Side-chain swaps in a minibinder against UPF0178 protein SSP2038

The target was the UPF0178 protein SSP2038 of Staphylococcus saprophyticus subsp. saprophyticus. Its binding site comprised a β-strand and the loops on either side, which offered aromatic rings, acidic side chains and backbone groups available for hydrogen bonding.

Target sequence: MTQVIIDGDACPVTNSIIELTKGTGIFVTVVRSFSHFSTVIQPEHVNIIYVDDGPDAVDYRIVKLVHSDDLVVTQDYGLASLLLNKAKIVMHHKGFIYNQENINTLLEQRHASAQFRKSGGRTKGPAAFTEEDVSKFESIFSNLIHKYFLETED

Starting binder sequence: DKIERIIKKIIKDLRKLVRRLEPYGSEALRAAKSLLAKFERMLENHEYDDRARFIDDVQRVAPVLRAGDRVLREKARQ

Backbone model:
Amino acid sequence: MTQVIIDGDACPVTNSIIELTKGTGIFVTVVRSFSHFSTVIQPEHVNIIYVDDGPDAVDYRIVKLVHSDDLVVTQDYGLASLLLNKAKIVMHHKGFIYNQENINTLLEQRHASAQFRKSGGRTKGPAAFTEEDVSKFESIFSNLIHKYFLETED
Amino acid sequence: DKIERIIKKIIKDLRKLVRRLEPYGSEALRAAKSLLAKFERMLENHEYDDRARFIDDVQRVAPVLRAGDRVLREKARQ
Repeated sequence: MTQVIIDGDACPVTNSIIELTKGTGIFVTVVRSFSHFSTVIQPEHVNIIYVDDGPDAVDYRIVKLVHSDDLVVTQDYGLASLLLNKAKIVMHHKGFIYNQENINTLLEQRHASAQFRKSGGRTKGPAAFTEEDVSKFESIFSNLIHKYFLETED
Repeated sequence: DKIERIIKKIIKDLRKLVRRLEPYGSEALRAAKSLLAKFERMLENHEYDDRARFIDDVQRVAPVLRAGDRVLREKARQ
């Protein structure tokens, strides 16, 4: 059974994923650090897994959970790099799909920014996440699950 | 602190569920009462130092809330 795994500590599209998968037979697993605990009732196709606080606890758990038919949503470029040959699709909440080509560029940019800040430089923070960003994600995600996950079950 | 706030939130939600389920006497009511009692003891006795055990107990809350909510929705339809 196909699942979507969400790196849940800072994912702005979790509700979109839950709504778009409702009634499809696709299960959603949200991995979330304990500091983000919530009692909000989720639909039956959603499982929330809590891990202890720690810099890599969520990442480690996702690597253990993932299967080759799964879709993973994460903004963590390092985790995405680890998952490229383990999951069917690794996706950013901005709507782009990670691949070997773009992941190397993204990791190099992150490294360069960190080194620049160590030397006293300033880097521009990420742009705010907008409703247009949500709509873009929802369109791409919906197309992906229909193309790769639902049509193959027939 | 953070852990006590989480326990208090869980207790509040479970108490509300138990009150709403009480007329129906379901397995969901028994599960909610059992879990409520467990978290009440944790808060009163400060029994949450074992982080792994605490997280495991927290994992059980969502299924209990979901099951209770399903019973209430079914009874409201009647």

The helical binder faced the site with helices 1 and 3. On the target, Phe34, Phe37, Thr39, Ile41 and Glu44 lay in the loop region before the strand, Val46 and Tyr50 in the strand, and Asp52 and Asp53 just after it. All structures were computed, and every statement about binding rested on a prediction for the interface rather than on a measurement. Each mutant was made from the running best, initially the starting design, and compared with it.

1. Phe54Tyr gave a poorer predicted binder. Phe54, on binder helix 3, had rested against target Phe34, and with tyrosine the binder could not be placed reliably. The added hydroxyl may have been ill suited to this nonpolar contact.

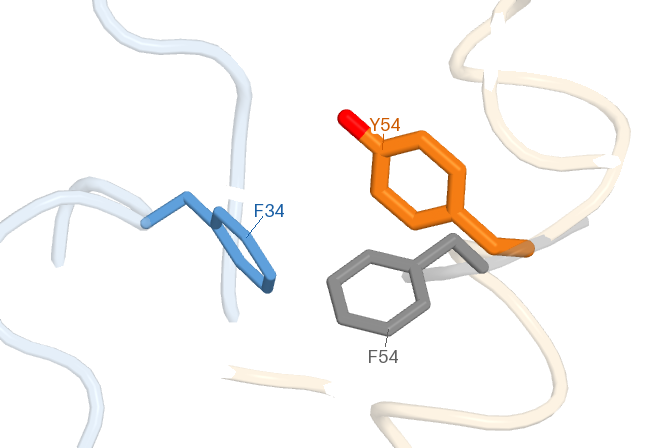
Phe54Tyr beside target Phe34, with the old side chain in gray, the new one in orange and target residues in blue. Here and below, any dashes link polar atoms that lie close in one sampled model; only those that persist from model to model count as bonds in the text.

2. Leu65Ser made the design a poorer predicted binder. The helix 3 leucine had lain against target Thr39, whereas the mutant had no well-defined bound arrangement. A small, polar serine probably could not cover the same surface.

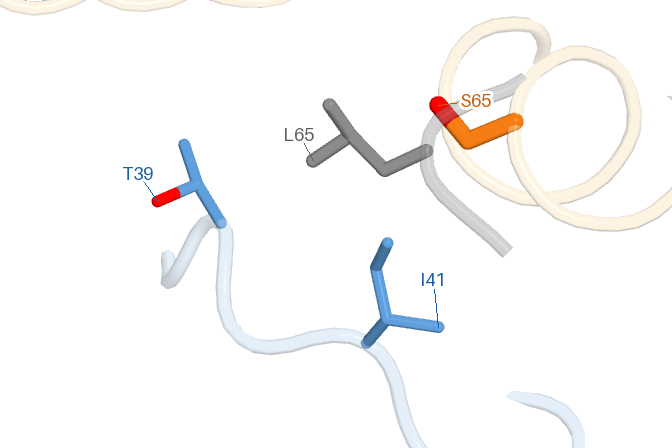
Leu65Ser with target Thr39 and Ile41.

3. The Ile6Trp mutant was a poorer predicted binder. Ile6, on binder helix 1, had touched target Phe34 and Phe37. No dependable model of the new complex emerged, but the indole may have been too bulky for the space beside these rings.

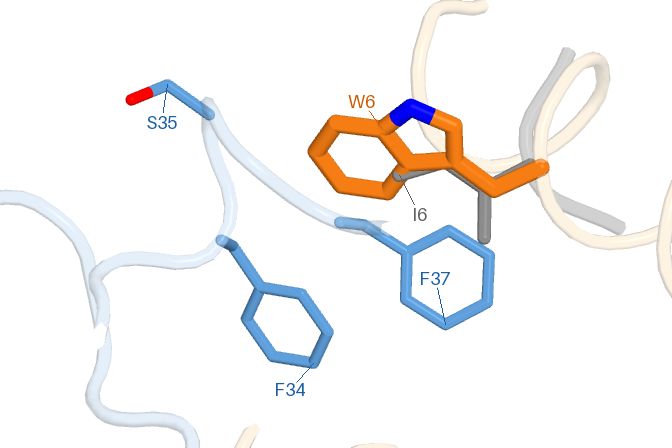
Ile6Trp with target Phe34, Ser35 and Phe37.

4. Gln59Tyr yielded a poorer predicted binder. From helix 3, the glutamine had contacted target Ile49 and Tyr50 and hydrogen-bonded to the Tyr50 backbone. The mutant's placement was uncertain; a rigid phenol presumably could not reproduce the flexible amide's bond to the strand.

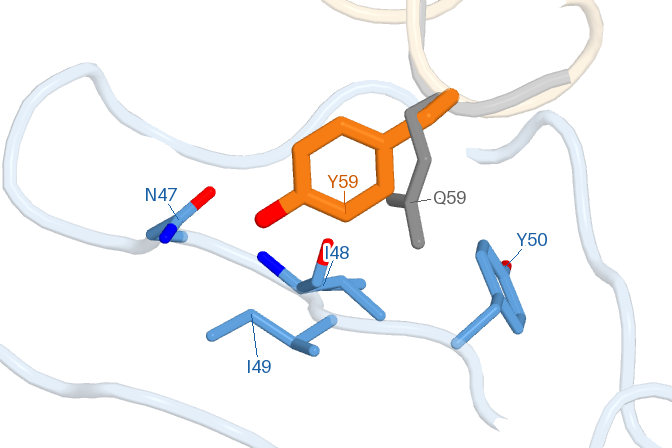
Gln59Tyr, laid onto the earlier design's pose, with target Asn47, Ile48, Ile49 and Tyr50.

5. With Lys2Asn, predicted binding was about the same. The helix 1 lysine had touched target Ser35 and formed a salt bridge with target Asp53, while asparagine made no persistent contact. The bridge thus seemed to contribute little, as is common for ion pairs exposed to water, and the swap was not kept.

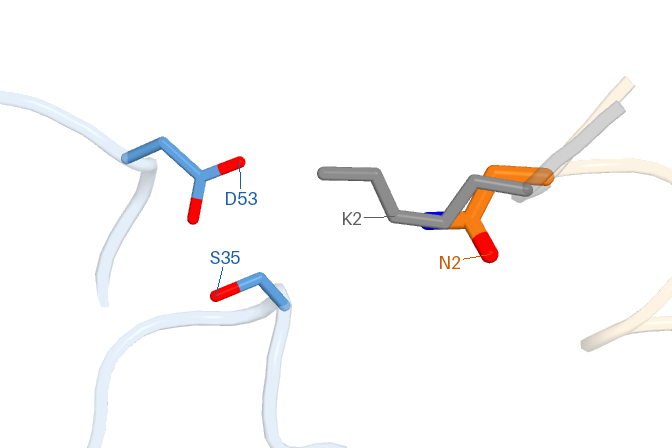
Lys2Asn near target Ser35 and Asp53.

6. Ile10Leu + Gln59Tyr produced a poorer predicted binder. Binder Ile10 had met target Phe37 and binder Gln59 the target strand, but the mutant found no convincing position. Because Gln59Tyr had been unfavorable alone, the effect of the conservative helix 1 swap remained unknown.

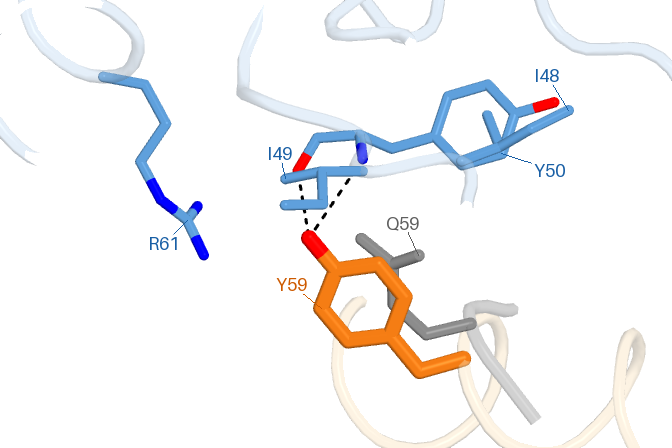
Gln59Tyr with target Ile48, Ile49, Tyr50 and Arg61.

7. Phe54Leu + Asp69Leu was a comparable predicted binder, and neither helix 3 swap was retained. Leu54 preserved the contact with target Phe34, suggesting that aromaticity was not essential there. Leu69 only grazed target Ile41, against which the aspartate had packed, and binder Arg66 lost its hydrogen bond to the backbone of target Val46. Offsetting effects of the swaps could not be excluded.

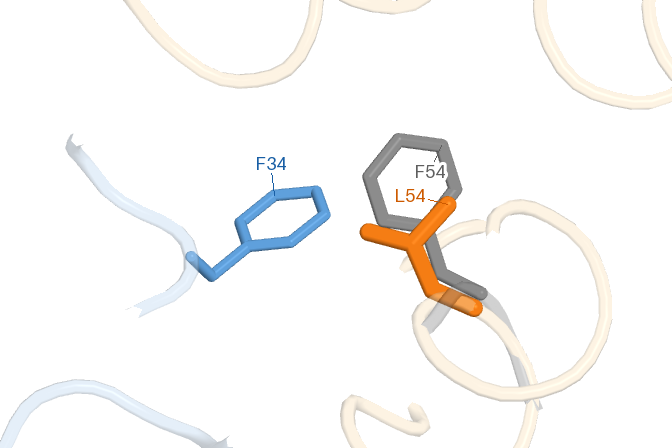
Phe54Leu next to target Phe34.

8. A poorer predicted binder resulted from Lys9Arg + Arg66Gln. On helix 1, Lys9 had merely brushed target Thr39. On helix 3, Arg66 had lain against target Glu44 and hydrogen-bonded to the target backbone at Gln42, Pro43 and Val46. That larger role made Arg66Gln the likelier cause, although the swaps were not separated and the new complex was not modelled with confidence.

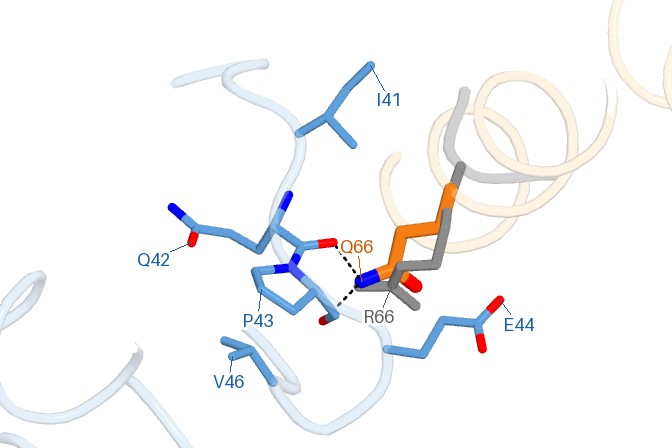
Arg66Gln with target Ile41, Gln42, Pro43, Glu44 and Val46.

9. The charge reversal Arg51Glu gave a poorer predicted binder. Arg51, on binder helix 3, had packed against target Asp52 and formed a salt bridge with it. The mutant lacked a reliable bound position, plausibly because glutamate replaced attraction with repulsion at this acidic loop.

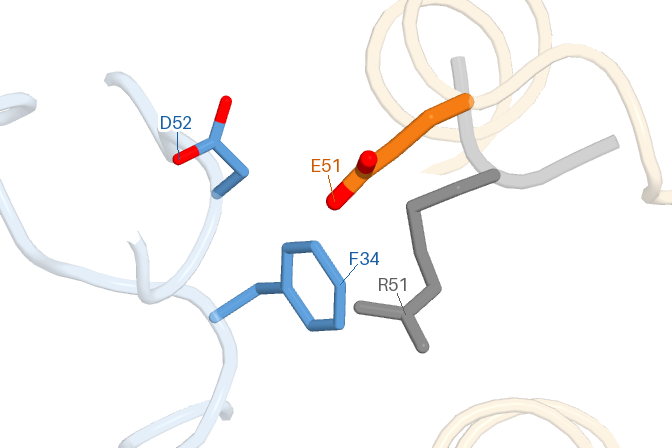
Arg51Glu near target Phe34 and Asp52.

10. Arg66Ser led to a poorer predicted binder, leaving the starting design as the running best. The mutant's contacts could not be assigned with confidence. Serine was probably too short to reach the backbone of target Gln42, Pro43 and Val46, whose carbonyls suited the hydrogen-bond donors of arginine.

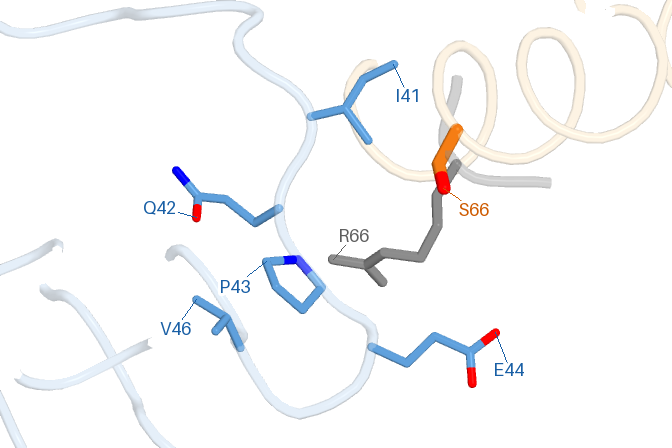
Arg66Ser with target Ile41, Gln42, Pro43, Glu44 and Val46.

11. Val58Leu gave a far better predicted binder, which became the running best. The helix 3 valine had contacted target Phe34, Phe37 and Tyr50; leucine kept the phenylalanines but not Tyr50. Elsewhere, binder Ile3 gained contact with target Phe34, and binder Ile55 with target Val51. The longer side chain may have fitted the aromatic patch more snugly and let both helices settle against the target. Leucine also favors helices more than β-branched valine does.

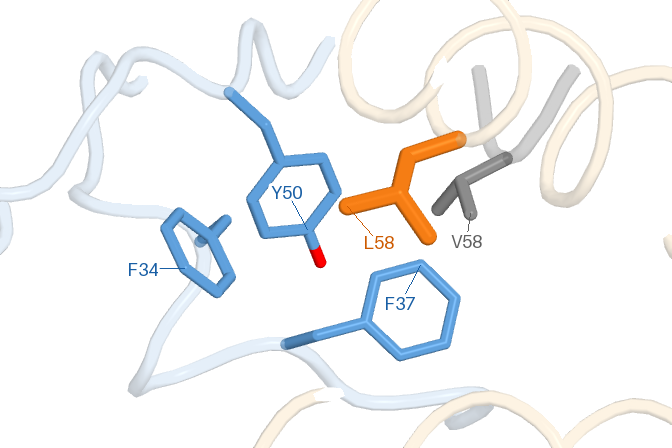
Val58Leu with target Phe34, Phe37 and Tyr50.

12. Arg66Ile, made in the Leu58 design, was a poorer predicted binder. Isoleucine made only glancing contact with target Ile41 and Gln42, and the arginine's backbone hydrogen bonds and its contact with target Glu44 were gone. Together with the serine result, this suggested a need for both reach and hydrogen-bond donors.

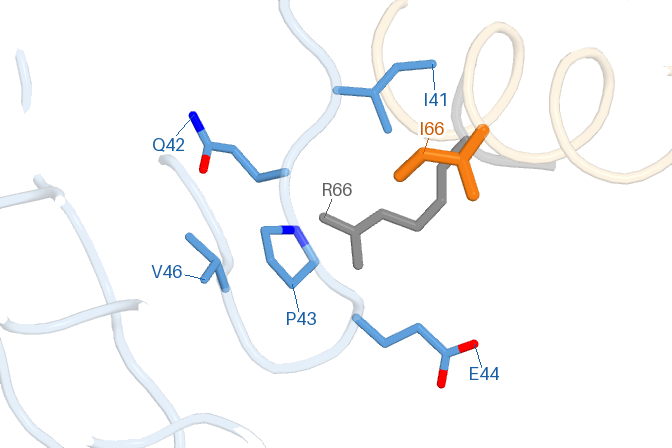
Arg66Ile beside target Ile41, Gln42, Pro43, Glu44 and Val46.

13. Lys9Glu + Asp13Ala made a better predicted binder, and both helix 1 swaps joined Val58Leu in the running best. Binder residue 9 scarcely reached target Thr39 before or after, while Ala13 stayed against Thr39 without the aspartate's hydrogen bond. These contacts did not explain the gain. Alanine may have stabilized the helix or avoided the cost of partly burying a charge, but neither swap was tested alone.

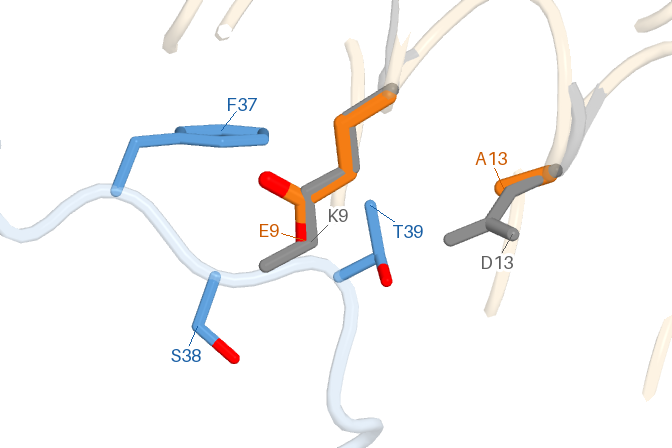
Asp13Ala and Lys9Glu with target Phe37, Ser38 and Thr39.

14. The Phe54Tyr + Arg66Gln mutant was a far poorer predicted binder. Tyr54 lost steady contact with target Phe34. Gln66 kept the hydrogen bonds to the target backbone but no longer lay against target Ile41 and Glu44. Binder Ile3 and Arg51 also parted from target Phe34, and binder Ile55 from target Tyr50. A new salt bridge from binder Arg73 to target Glu44 apparently could not offset the lost packing, and each swap's share was unresolved.

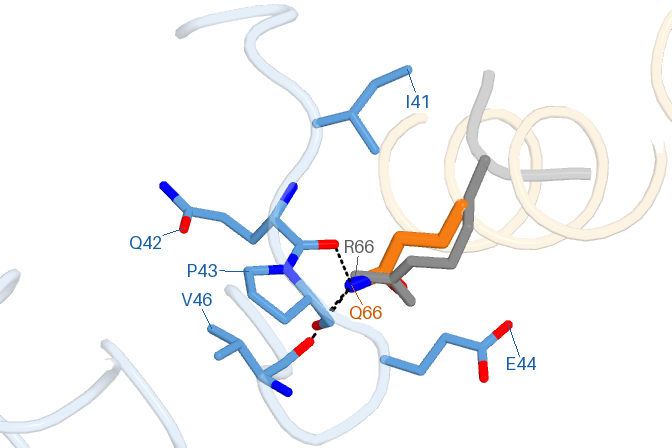
Arg66Gln near target Ile41, Gln42, Pro43, Glu44 and Val46.

15. Phe54Tyr + Ala62Ser resulted in a far poorer predicted binder. Here Tyr54 still met target Phe34, and Ser62 on helix 3 brushed target Ser38, where alanine had made no lasting contact. However, binder Ile55 lost target Tyr50 and Val51, and binder Lys2 lost its bridge to target Asp53. Every mutant carrying Tyr54 had fared badly, suggesting that the hydroxyl disturbed the surrounding fit, although Ser62 may have contributed.

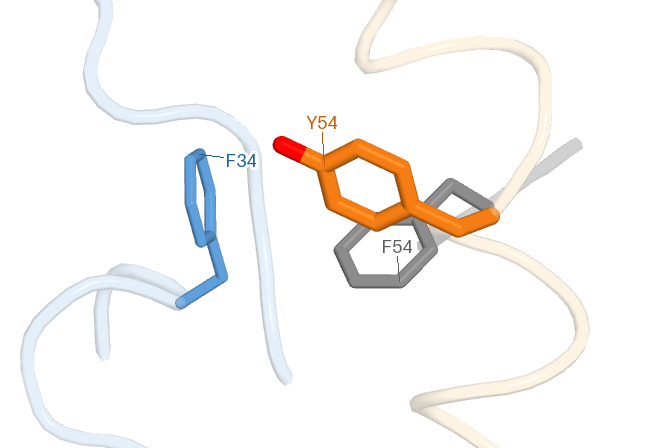
Phe54Tyr with target Phe34.

16. Leu58Lys turned the design into a far poorer predicted binder. Lysine retained target Phe34 and formed a salt bridge with target Asp52, but gave up target Phe37. The interface also rearranged: target Phe34 gained binder Ile7 and Ile10 while losing binder Ile3 and Arg51, binder Ile6 reached target Ser35, and the bridge from binder Lys2 to target Asp53 broke. An ion pair appeared to be a poor exchange for nonpolar packing against the rings.

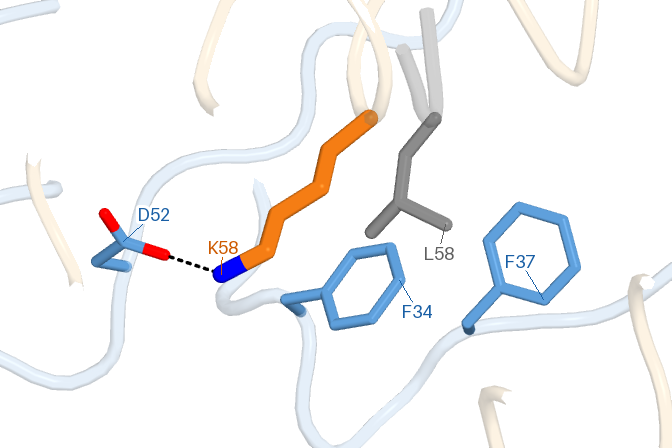
Leu58Lys with target Phe34, Phe37 and Asp52.

17. Lys2Leu left predicted binding essentially unchanged and was not carried forward. Leucine kept the contact with target Ser35 and traded the salt bridge to target Asp53 for contact with target Phe34. As with asparagine, the position seemed tolerant of quite different chemistry.

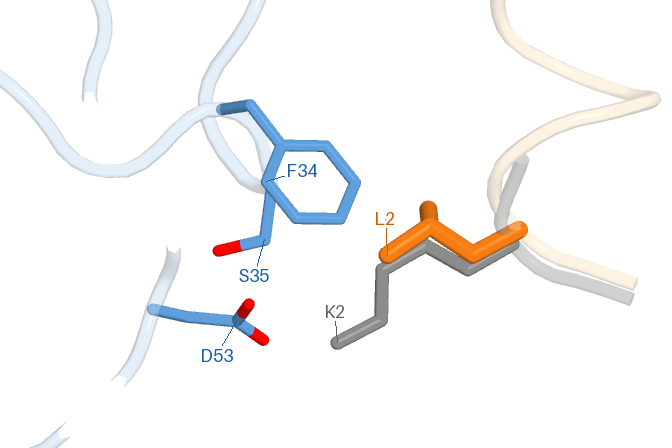
Lys2Leu near target Phe34, Ser35 and Asp53.

18. With Ile55Val + Leu65Ile, both on helix 3, the design was a poorer predicted binder. The shorter Val55 still touched target Phe34, Tyr50 and Val51 but no longer Asp52, and Ile65 met target Thr39 and Ile41 as leucine had. Reduced bulk at position 55, altered branching at position 65, or both could have been responsible.

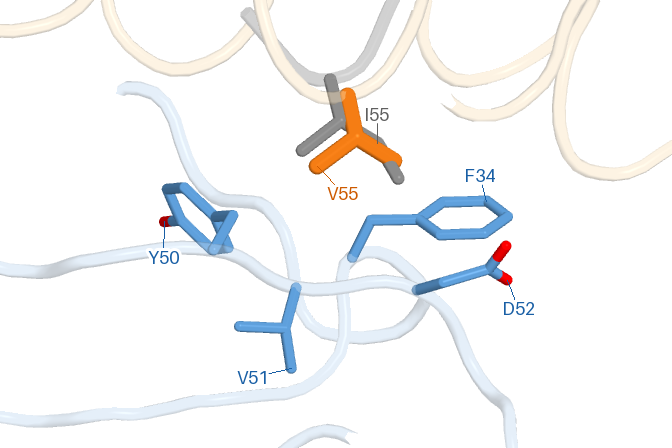
Ile55Val with target Phe34, Tyr50, Val51 and Asp52.

The best design overall was mutant 13, which differed from the starting design by Lys9Glu + Asp13Ala + Val58Leu. It was a far better predicted binder than the start, and its interface was modelled with confidence.

Final binder sequence: DKIERIIKEIIKALRKLVRRLEPYGSEALRAAKSLLAKFERMLENHEYDDRARFIDDLQRVAPVLRAGDRVLREKARQ

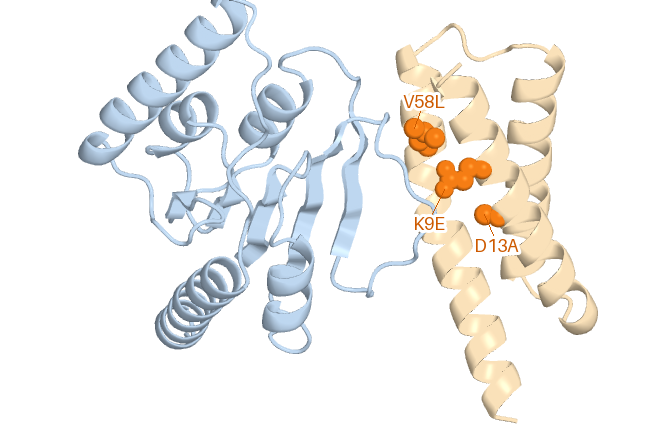
The whole final complex, with the target in pale blue, the binder in pale orange and side chains that differ from the start as orange spheres.

Overall, the predictions favored a closely fitted nonpolar surface over target Phe34 and Phe37, supplied by binder Ile3, Ile6, Ile10, Phe54, Ile55, Leu58 and Val61. Leucine at position 58 was the clearest single gain. Lysine there, tryptophan at 6 and tyrosine at 54 were disfavored, whereas leucine at 54 appeared tolerable within a paired swap. Beside target Thr39 and Ile41, the predictions preferred binder Leu65 to serine, and Ile55 with Leu65 to Val55 with Ile65. Binder Glu9 and Ala13 were favored as a pair.

Around this core, the predictions favored long polar side chains that bonded to the target backbone: binder Gln59 at target Tyr50, and binder Arg66 at target Gln42, Pro43 and Val46. They also favored the positive charge of binder Arg51 opposite target Asp52, while the salt bridge from binder position 2 was dispensable. The binder side chains they argued against here were tyrosine at 59, a short or nonpolar one at 66, and an acidic one at 51.